An arginine on an exposed loop marked one edge of the binding site on the target, a bacterial nucleotidyltransferase domain-containing protein. The rest of the site combined hydrophobic helix and strand surfaces with several aspartates. The binder was a 124-residue nanobody (VHH).

Target sequence: MVAAESEIVVIALIVDNTVQIAELCRRQIVRKLEVFGSATTDRFDSATSDVDMIVDLEPYSDDIADRYLDLAYGLEEILGRSVDLITSRSIRNPYFRLAVDSQRETVYEDVNREAAA

Starting nanobody: EVQLVESGGGLVRAGGSLRLSCAASLRTLDDYDIAVGWFRQDPGKEREFVAAIFGSRGRTSYPDSVKGRFTISKDNARNAVYLQMNNLKPEDTAVYYCAVNRGLTTRPEFYDYWGQGTQVTVSS

Co-folded model of the target and the binder:
């Protein structure tokens, strides 16, 4: 069996809604949106699990809180469950960063923008 | 560095109201990338998100458990944030903490600065 299909670690809930998620991300000027935690494993419980996400919303301006909240609410509507949305800027704890880096998977990325500041 | 001081806790009967205050030592509360949150904690449990006010435009967020009963607000002239708690229930009994984050999240582990907490006790 080719390993490519076995390397897909993002749950079907995310994959089935990729178009709607991408449209929302474009509207909120998202640079990159990722999932982490149980949504990247077979331990995800479709009935009860929250979805953990990291978003890069750089650069920030005075509308950033609106973009963040509208994105969070939109993702919850698309996915039909609670979304725990964390901005890349809020990840300052190096131990948390290391723990997350090994289990984060990209859901949306704006290929027309550089991810680095 | 930000110092946060909560006040306004106390004992109140169920159905009553309290107003908590959080005074900050700096004017960082008006920046557009700042979240000020209220959290509460029972002994032996993790801190629970209660309310947040985001950015200079002051968008607010609440979990369902307090929505409609609690209101967060800020006073930029006094560099303070308030939590108005109405129709209090015994399950609202907890230590309440004010916290600040430069990342627009409601997760307590990403809040950089915390107050010492104020006790709220709701009796039946």
């Amino acid at each position: 069996m080719v390993a490519a299909e076995s390397e897909i670690v993002v749950i079907a809930l995310i994959v089935d809604n990729t178009v709607q998620i991408a449209e929302l991300c474009r509207r909120q000027i998202v640079r990159k949106l990722e999932v982490f935690g149980s949504a990247t494993t077979d331990r995800f419980d479709s009935a009860t699990s929250d979805v953990d996400m990291i978003v890069d919303l750089e650069p920030y301006s005075d509308d950033i809180a609106d973009r963040y909240l509208d994105l969070a609410y939109g993702l919850e509507e698309i996915l039909g469950r609670s979304v725990d949305l964390i901005t890349s800027r809020s990840i300052r704890n190096p131990y948390f960063r290391l723990a997350v880096d090994s289990q984060r998977e990209t859901v949306y990325e704006d290929v027309n923008r550089e991810a680095a500041a | 560095e930000v110092q946060l001081v909560e006040s306004g806790g106390g004992l109140v009967r169920a159905g009553g109201s309290l107003r908590l205050s959080c005074a900050a030592s700096l004017r960082t509360l008006d920046d557009y990338d700042i979240a000020v949150g209220w959290f509460r904690q029972d002994p032996g449990k993790e801190r629970e998100f209660v309310a947040a006010i985001f950015g200079s435009r002051g968008r607010t967020s609440y979990p369902d458990s307090v929505k409609g009963r609690f209101t967060i607000s800020k006073d930029n002239a006094r560099n303070a944030v308030y939590l108005q708690m109405n129709n209090l229930k015994p399950e609202d009994t907890a230590v309440y903490y004010c916290a600040v984050n430069r990342g627009l999240t409601t997760r307590p582990e990403f809040y950089d600065y915390w107050g010492q907490g104020t006790q709220v006790t709701v009796s039946s």

Nothing here was measured: the structures were predicted, and every statement about binding was inferred from them. Residues were numbered sequentially along each chain, without an antibody scheme.

In the starting model, CDR1 lay against the target loop at Y60–D62, and CDR2 met that loop and the following helix. CDR3 reached from this helix across the target strand at D84–T87 to the loop arginine, R92. Each mutant carried one substitution in the nanobody and was compared with the incumbent, the best design up to that point.

L104F replaced a CDR3 leucine that rested on target I64, A65 and Y68 and hydrogen-bonded to Y68 through its backbone. Predicted binding was stronger, and the mutant became the incumbent. The phenylalanine touched the same residues without that hydrogen bond. Binder Y32 gained contact with target I64, while binder F54 left target Y68 and binder G103 lost its bond to target T87. The larger ring probably covered the hydrophobic helix face well enough to offset these losses.

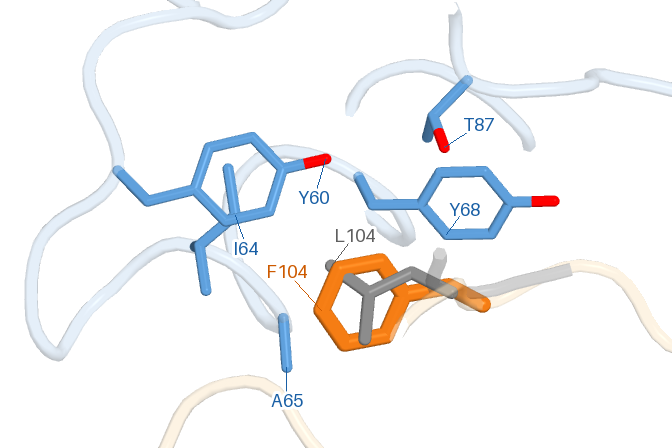
L104F beside target Y60, I64, A65, Y68 and T87, with the old side chain in gray, the new one in orange and target residues in blue. The close-ups each come from a single predicted structure, whose polar contacts are dashed; only those that persist from model to model count as bonds in the text.

In CDR1, Y32I altered a tyrosine that lay along target Y60, S61, D62 and I64. The substitution was computed to be unfavorable and was dropped. Isoleucine reached the same residues, and binder F104 added contact with target T87, so the contacts did not explain the result. A flat ring may have matched this loop better than a branched chain.

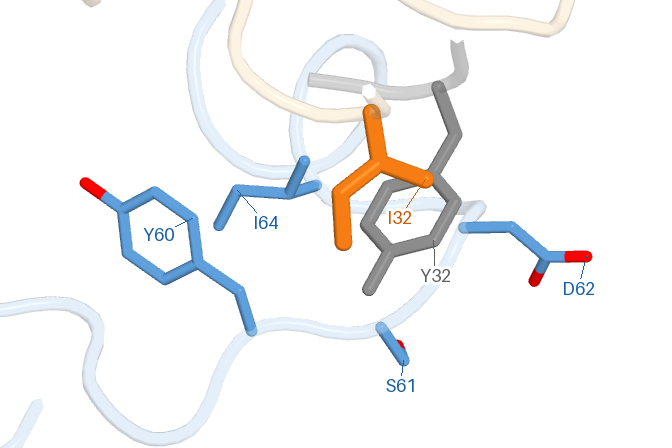
Y32I with target Y60, S61, D62 and I64.

F110Y added a hydroxyl to the CDR3 phenylalanine seated among target I86, S90, I91 and F96. It was predicted to weaken binding, and F110 stayed. The tyrosine held no stable contact, although binder R57 and F104 gained packing against target D62 and Y60, respectively. The largely nonpolar patch apparently accommodated the hydroxyl poorly.

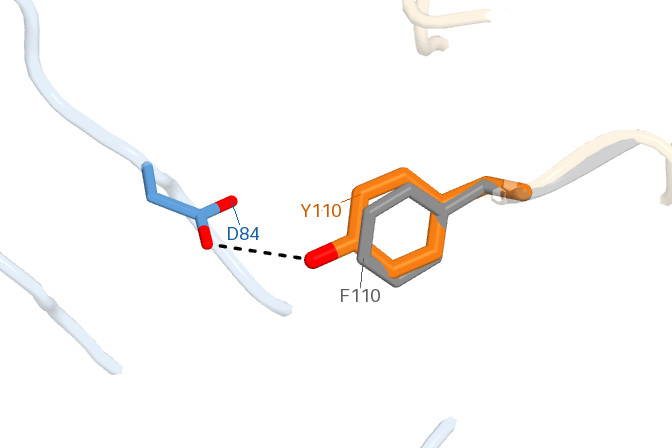
F110Y with target D84, showing the old binder superimposed on the new pose.

F110H put an imidazole in place of the same phenyl ring, which contacted target I86, S90, I91 and F96. Predicted binding was weaker, leaving the incumbent unchanged. Histidine only grazed target D84, while binder R57 settled against target D62. Being smaller and more polar, histidine was probably less able to bury this surface.

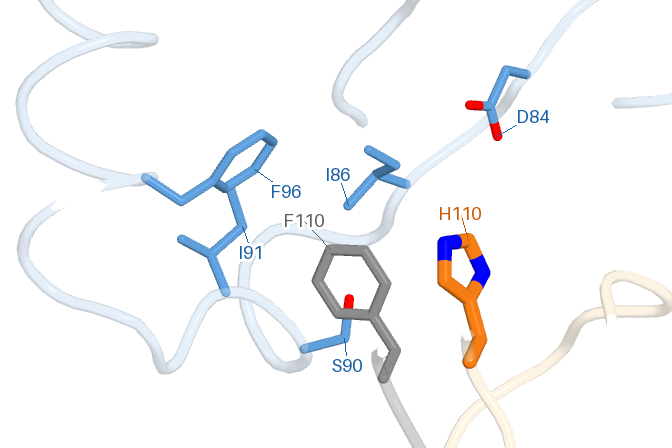
F110H with target D84, I86, S90, I91 and F96.

T106I changed a CDR3 threonine that had no consistent partner on the target. Predicted binding was essentially unchanged, and the substitution was not adopted. Isoleucine brushed target Y68 and D84. Binder F54, R59 and N101 picked up contacts with target Y68, A65 and S90, respectively, without net benefit. The position seemed too peripheral for added hydrophobicity to matter.

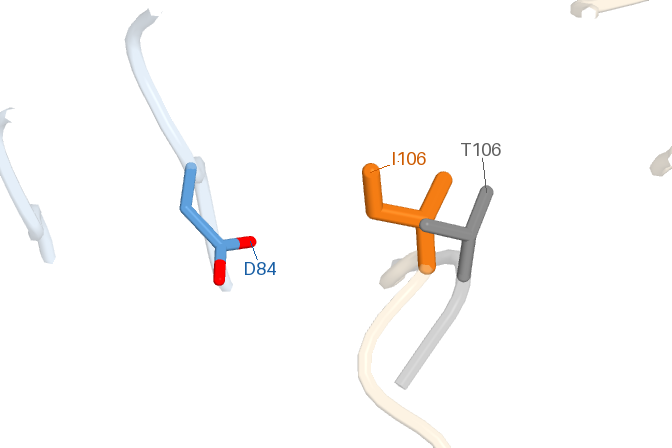
T106I with target D84.

R107Y exchanged a CDR3 arginine that leaned on target D84 and I86 and formed a salt bridge with D84. The change was expected to hurt binding and was set aside. Tyrosine preserved the packing and hydrogen-bonded to target D52, and CDR2 gained some contacts, but the salt bridge disappeared. A neutral hydroxyl was probably a poor substitute for a positive charge beside these aspartates.

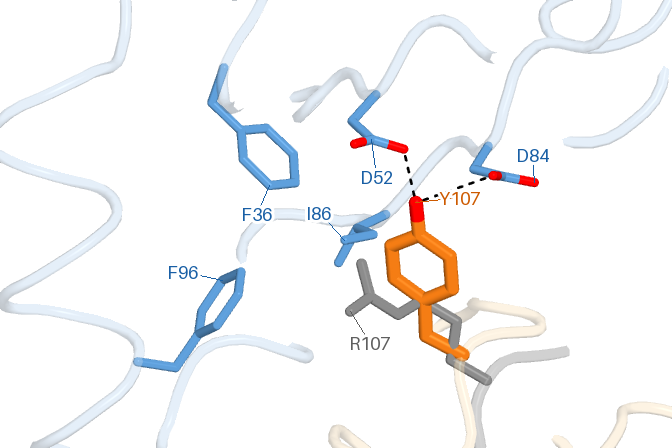
R107Y with target F36, D52, D84, I86 and F96.

In CDR2, R57G removed a side chain that formed salt bridges with target D62 and D66 and touched D63. Predicted binding was weaker, so the arginine was retained. Glycine made no lasting contact, and binder Y32 lost target I64. Binder F54 regained target Y68, and the F104 backbone bonded to target T87, but these gains apparently could not replace charge pairing with the acidic cluster.

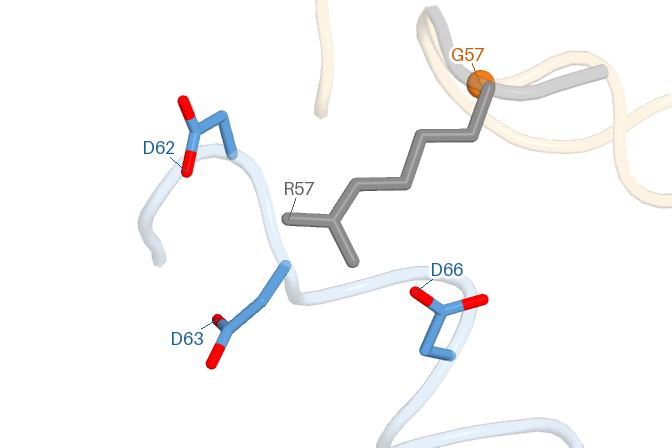
R57G with target D62, D63 and D66.

T60L replaced a CDR2 threonine in marginal contact with target Y73. It was computed to be unfavorable and was not carried forward. Leucine found no steady partner, and no other contacts changed. The interface offered little explanation, although an effect on the nanobody's own conformation was possible.

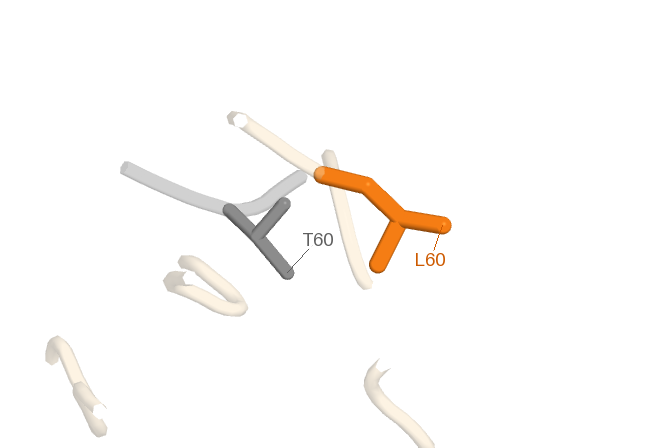
T60L, with no target residue near enough to be drawn.

G103P substituted a CDR3 glycine that lightly touched target T87 and S90. It was predicted to weaken binding severely, and the incumbent stood. The mutant could not be placed reliably on the target, so its contacts were unknown. Proline adds bulk, restricts the backbone and removes an amide hydrogen, any of which could have disturbed the loop's close approach.

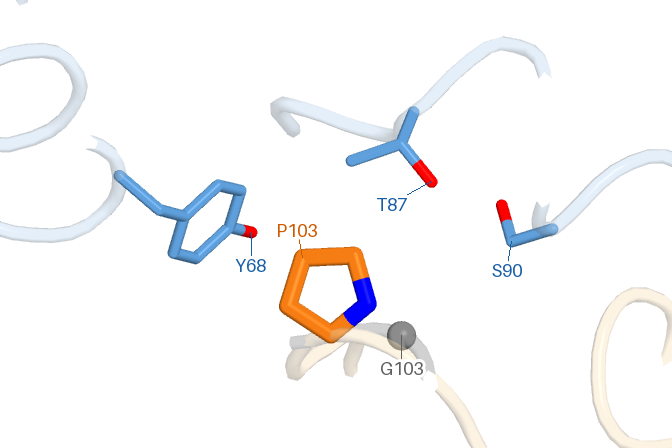
G103P with target Y68, T87 and S90.

N101L changed a CDR3 asparagine that made no persistent contact with the target. The substitution was predicted to strengthen binding, and L104F/N101L became the incumbent. Leucine packed against target S90, binder F54 recovered target Y68, and the backbone of binder F104 formed hydrogen bonds with target T87, including a main-chain pairing. These wider changes suggested that leucine helped seat CDR3 against the target strand.

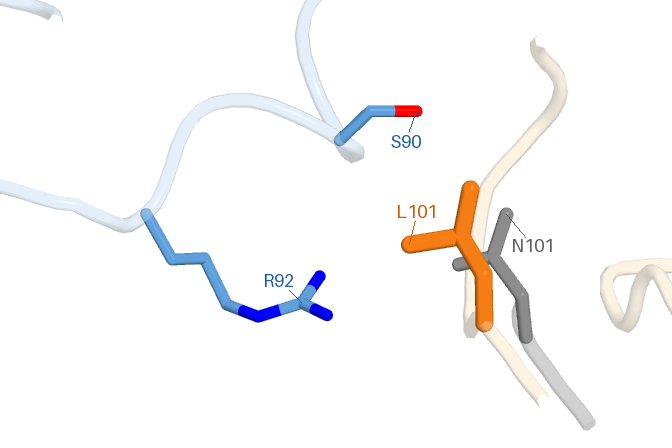
N101L with target S90 and R92.

F110E introduced a carboxylate where the binder's ring met target I86, S90, I91 and F96. Predicted binding was much weaker, and the mutant was discarded. Glutamate still touched target I86 and F96 and hydrogen-bonded to the backbone of target R92 and N93, while binder R107 reached F96. The cost of burying a charge probably outweighed these bonds, consistent with the preference for a nonpolar ring over tyrosine or histidine.

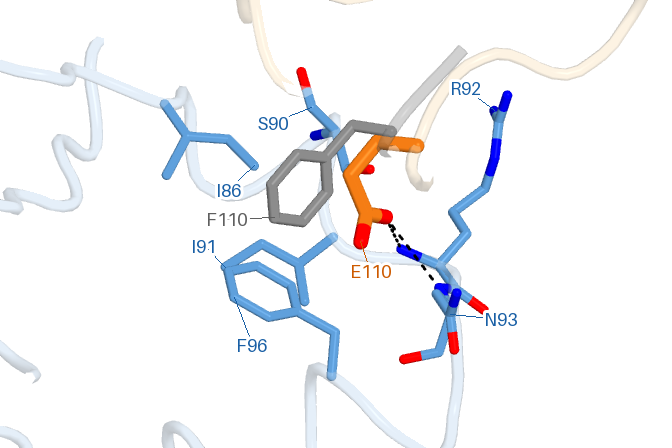
F110E with target I86, S90, I91, R92, N93 and F96.

D112V replaced the CDR3 aspartate that formed a salt bridge with target R92. It was computed to be strongly unfavorable, and D112 was kept. Valine merely rested against R92, and the nanobody shifted. Binder Y32 left target Y60, S61 and D62, while binder I34, R59 and F104 met target Y68, Y73 and A72, respectively. The ion pair may therefore have helped fix the orientation of the whole binder.

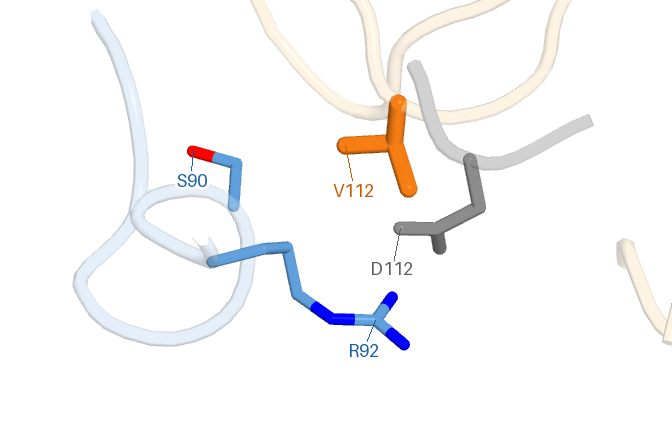
D112V with target S90 and R92.

L101K placed lysine at the binder position where leucine contacted target S90. The change was expected to hurt binding greatly and was not retained. No dependable binding pose emerged. With no contacts to inspect, one plausible cause was repulsion between the added positive charge and nearby target R92, which neither asparagine nor leucine would have experienced.

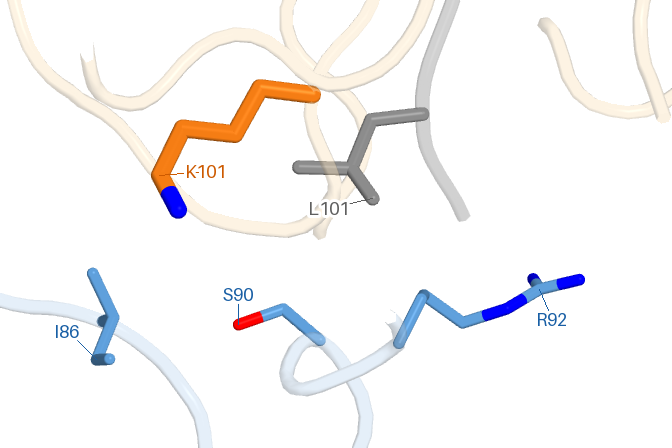
L101K with target I86, S90 and R92.

R102E reversed the charge of a CDR3 arginine whose backbone hydrogen-bonded to target R92. Predicted binding was stronger, making L104F/N101L/R102E the incumbent. Glutamate formed a salt bridge with R92, and binder R57 gained a hydrogen bond to the backbone of target D62. The likely benefit was the conversion of a like-charge pairing into an attractive one, alongside that of binder D112.

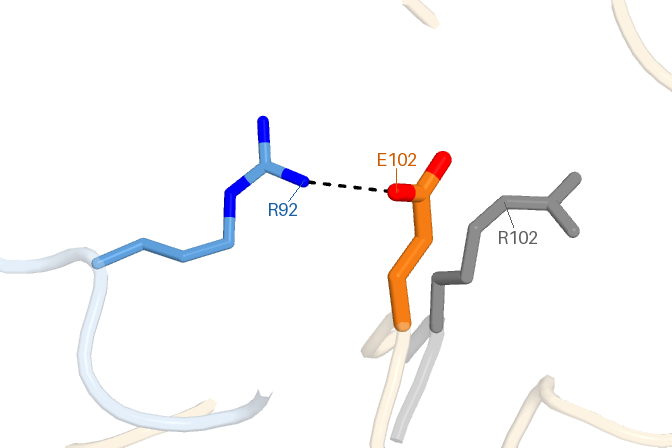
R102E with target R92.

In CDR1, D33S altered an aspartate that touched target Y60 and formed a salt bridge with target R89. The substitution was computed to be roughly neutral, and the incumbent remained. Serine maintained the contact with Y60 but lost the salt bridge. That ion pair may have contributed little, as is common when water competes for the charges.

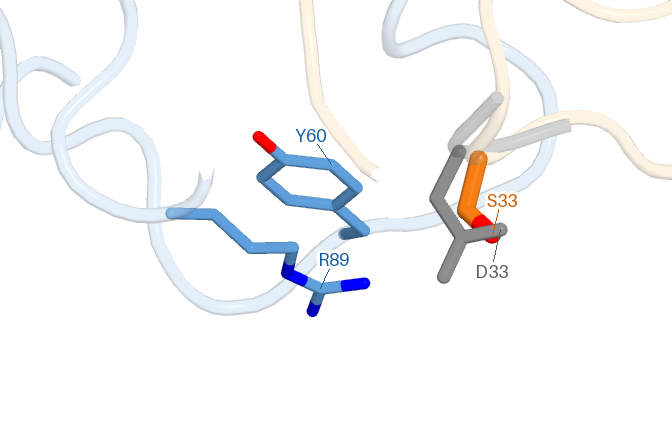
D33S with target Y60 and R89.

G103H added a side chain to the CDR3 glycine, which now skimmed target T87, R89 and S90. Predicted binding was far weaker, and glycine was preserved. The mutant's position on the target was too uncertain to assign contacts. Together with the proline result, this suggested either little room for a side chain or a backbone shape that favored glycine.

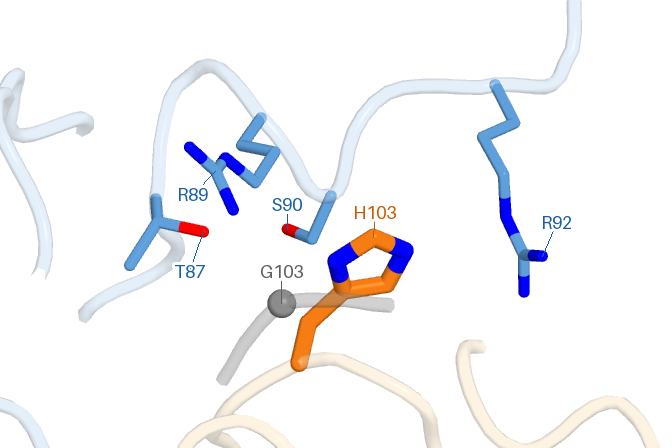
G103H with target T87, R89, S90 and R92.

The best design overall was N101L/R102E/L104F, with all three substitutions in CDR3. Its predicted binding was much stronger than that of the starting nanobody, and its interface was modelled with confidence.

Final nanobody: EVQLVESGGGLVRAGGSLRLSCAASLRTLDDYDIAVGWFRQDPGKEREFVAAIFGSRGRTSYPDSVKGRFTISKDNARNAVYLQMNNLKPEDTAVYYCAVLEGFTTRPEFYDYWGQGTQVTVSS

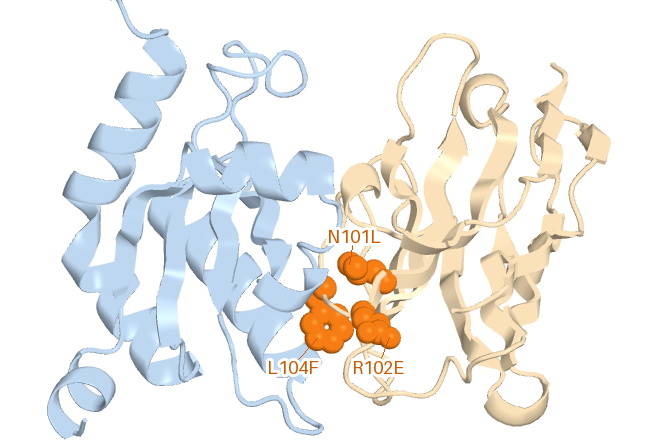
The final complex, with the target in pale blue, the binder in pale orange and the N101L/R102E/L104F side chains as orange spheres.

Taken together, the predictions favored a binder that covered two hydrophobic patches with phenylalanine: F104 on target I64, A65 and Y68, and F110 on target I86, I91 and F96. They also preferred leucine at binder position 101 against target S90, glycine at 103, and tyrosine over isoleucine at 32 along the target's Y60–D62 loop. Around this core they favored complementary charges, with acidic binder residues 102 and 112 facing target R92, binder R57 facing target D62 and D66, and binder R107 facing target D52 and D84. Binder F54 and R59 also contacted the target helix but were never varied.

The predictions argued against polar or charged replacements at binder position 110, proline or bulk at 103, leucine at 60, positive charge near target R92, and loss of the salt bridges from binder positions 57, 107 and 112. Binder positions 33 and 106 each tolerated the one substitution tried, with no predicted gain in binding.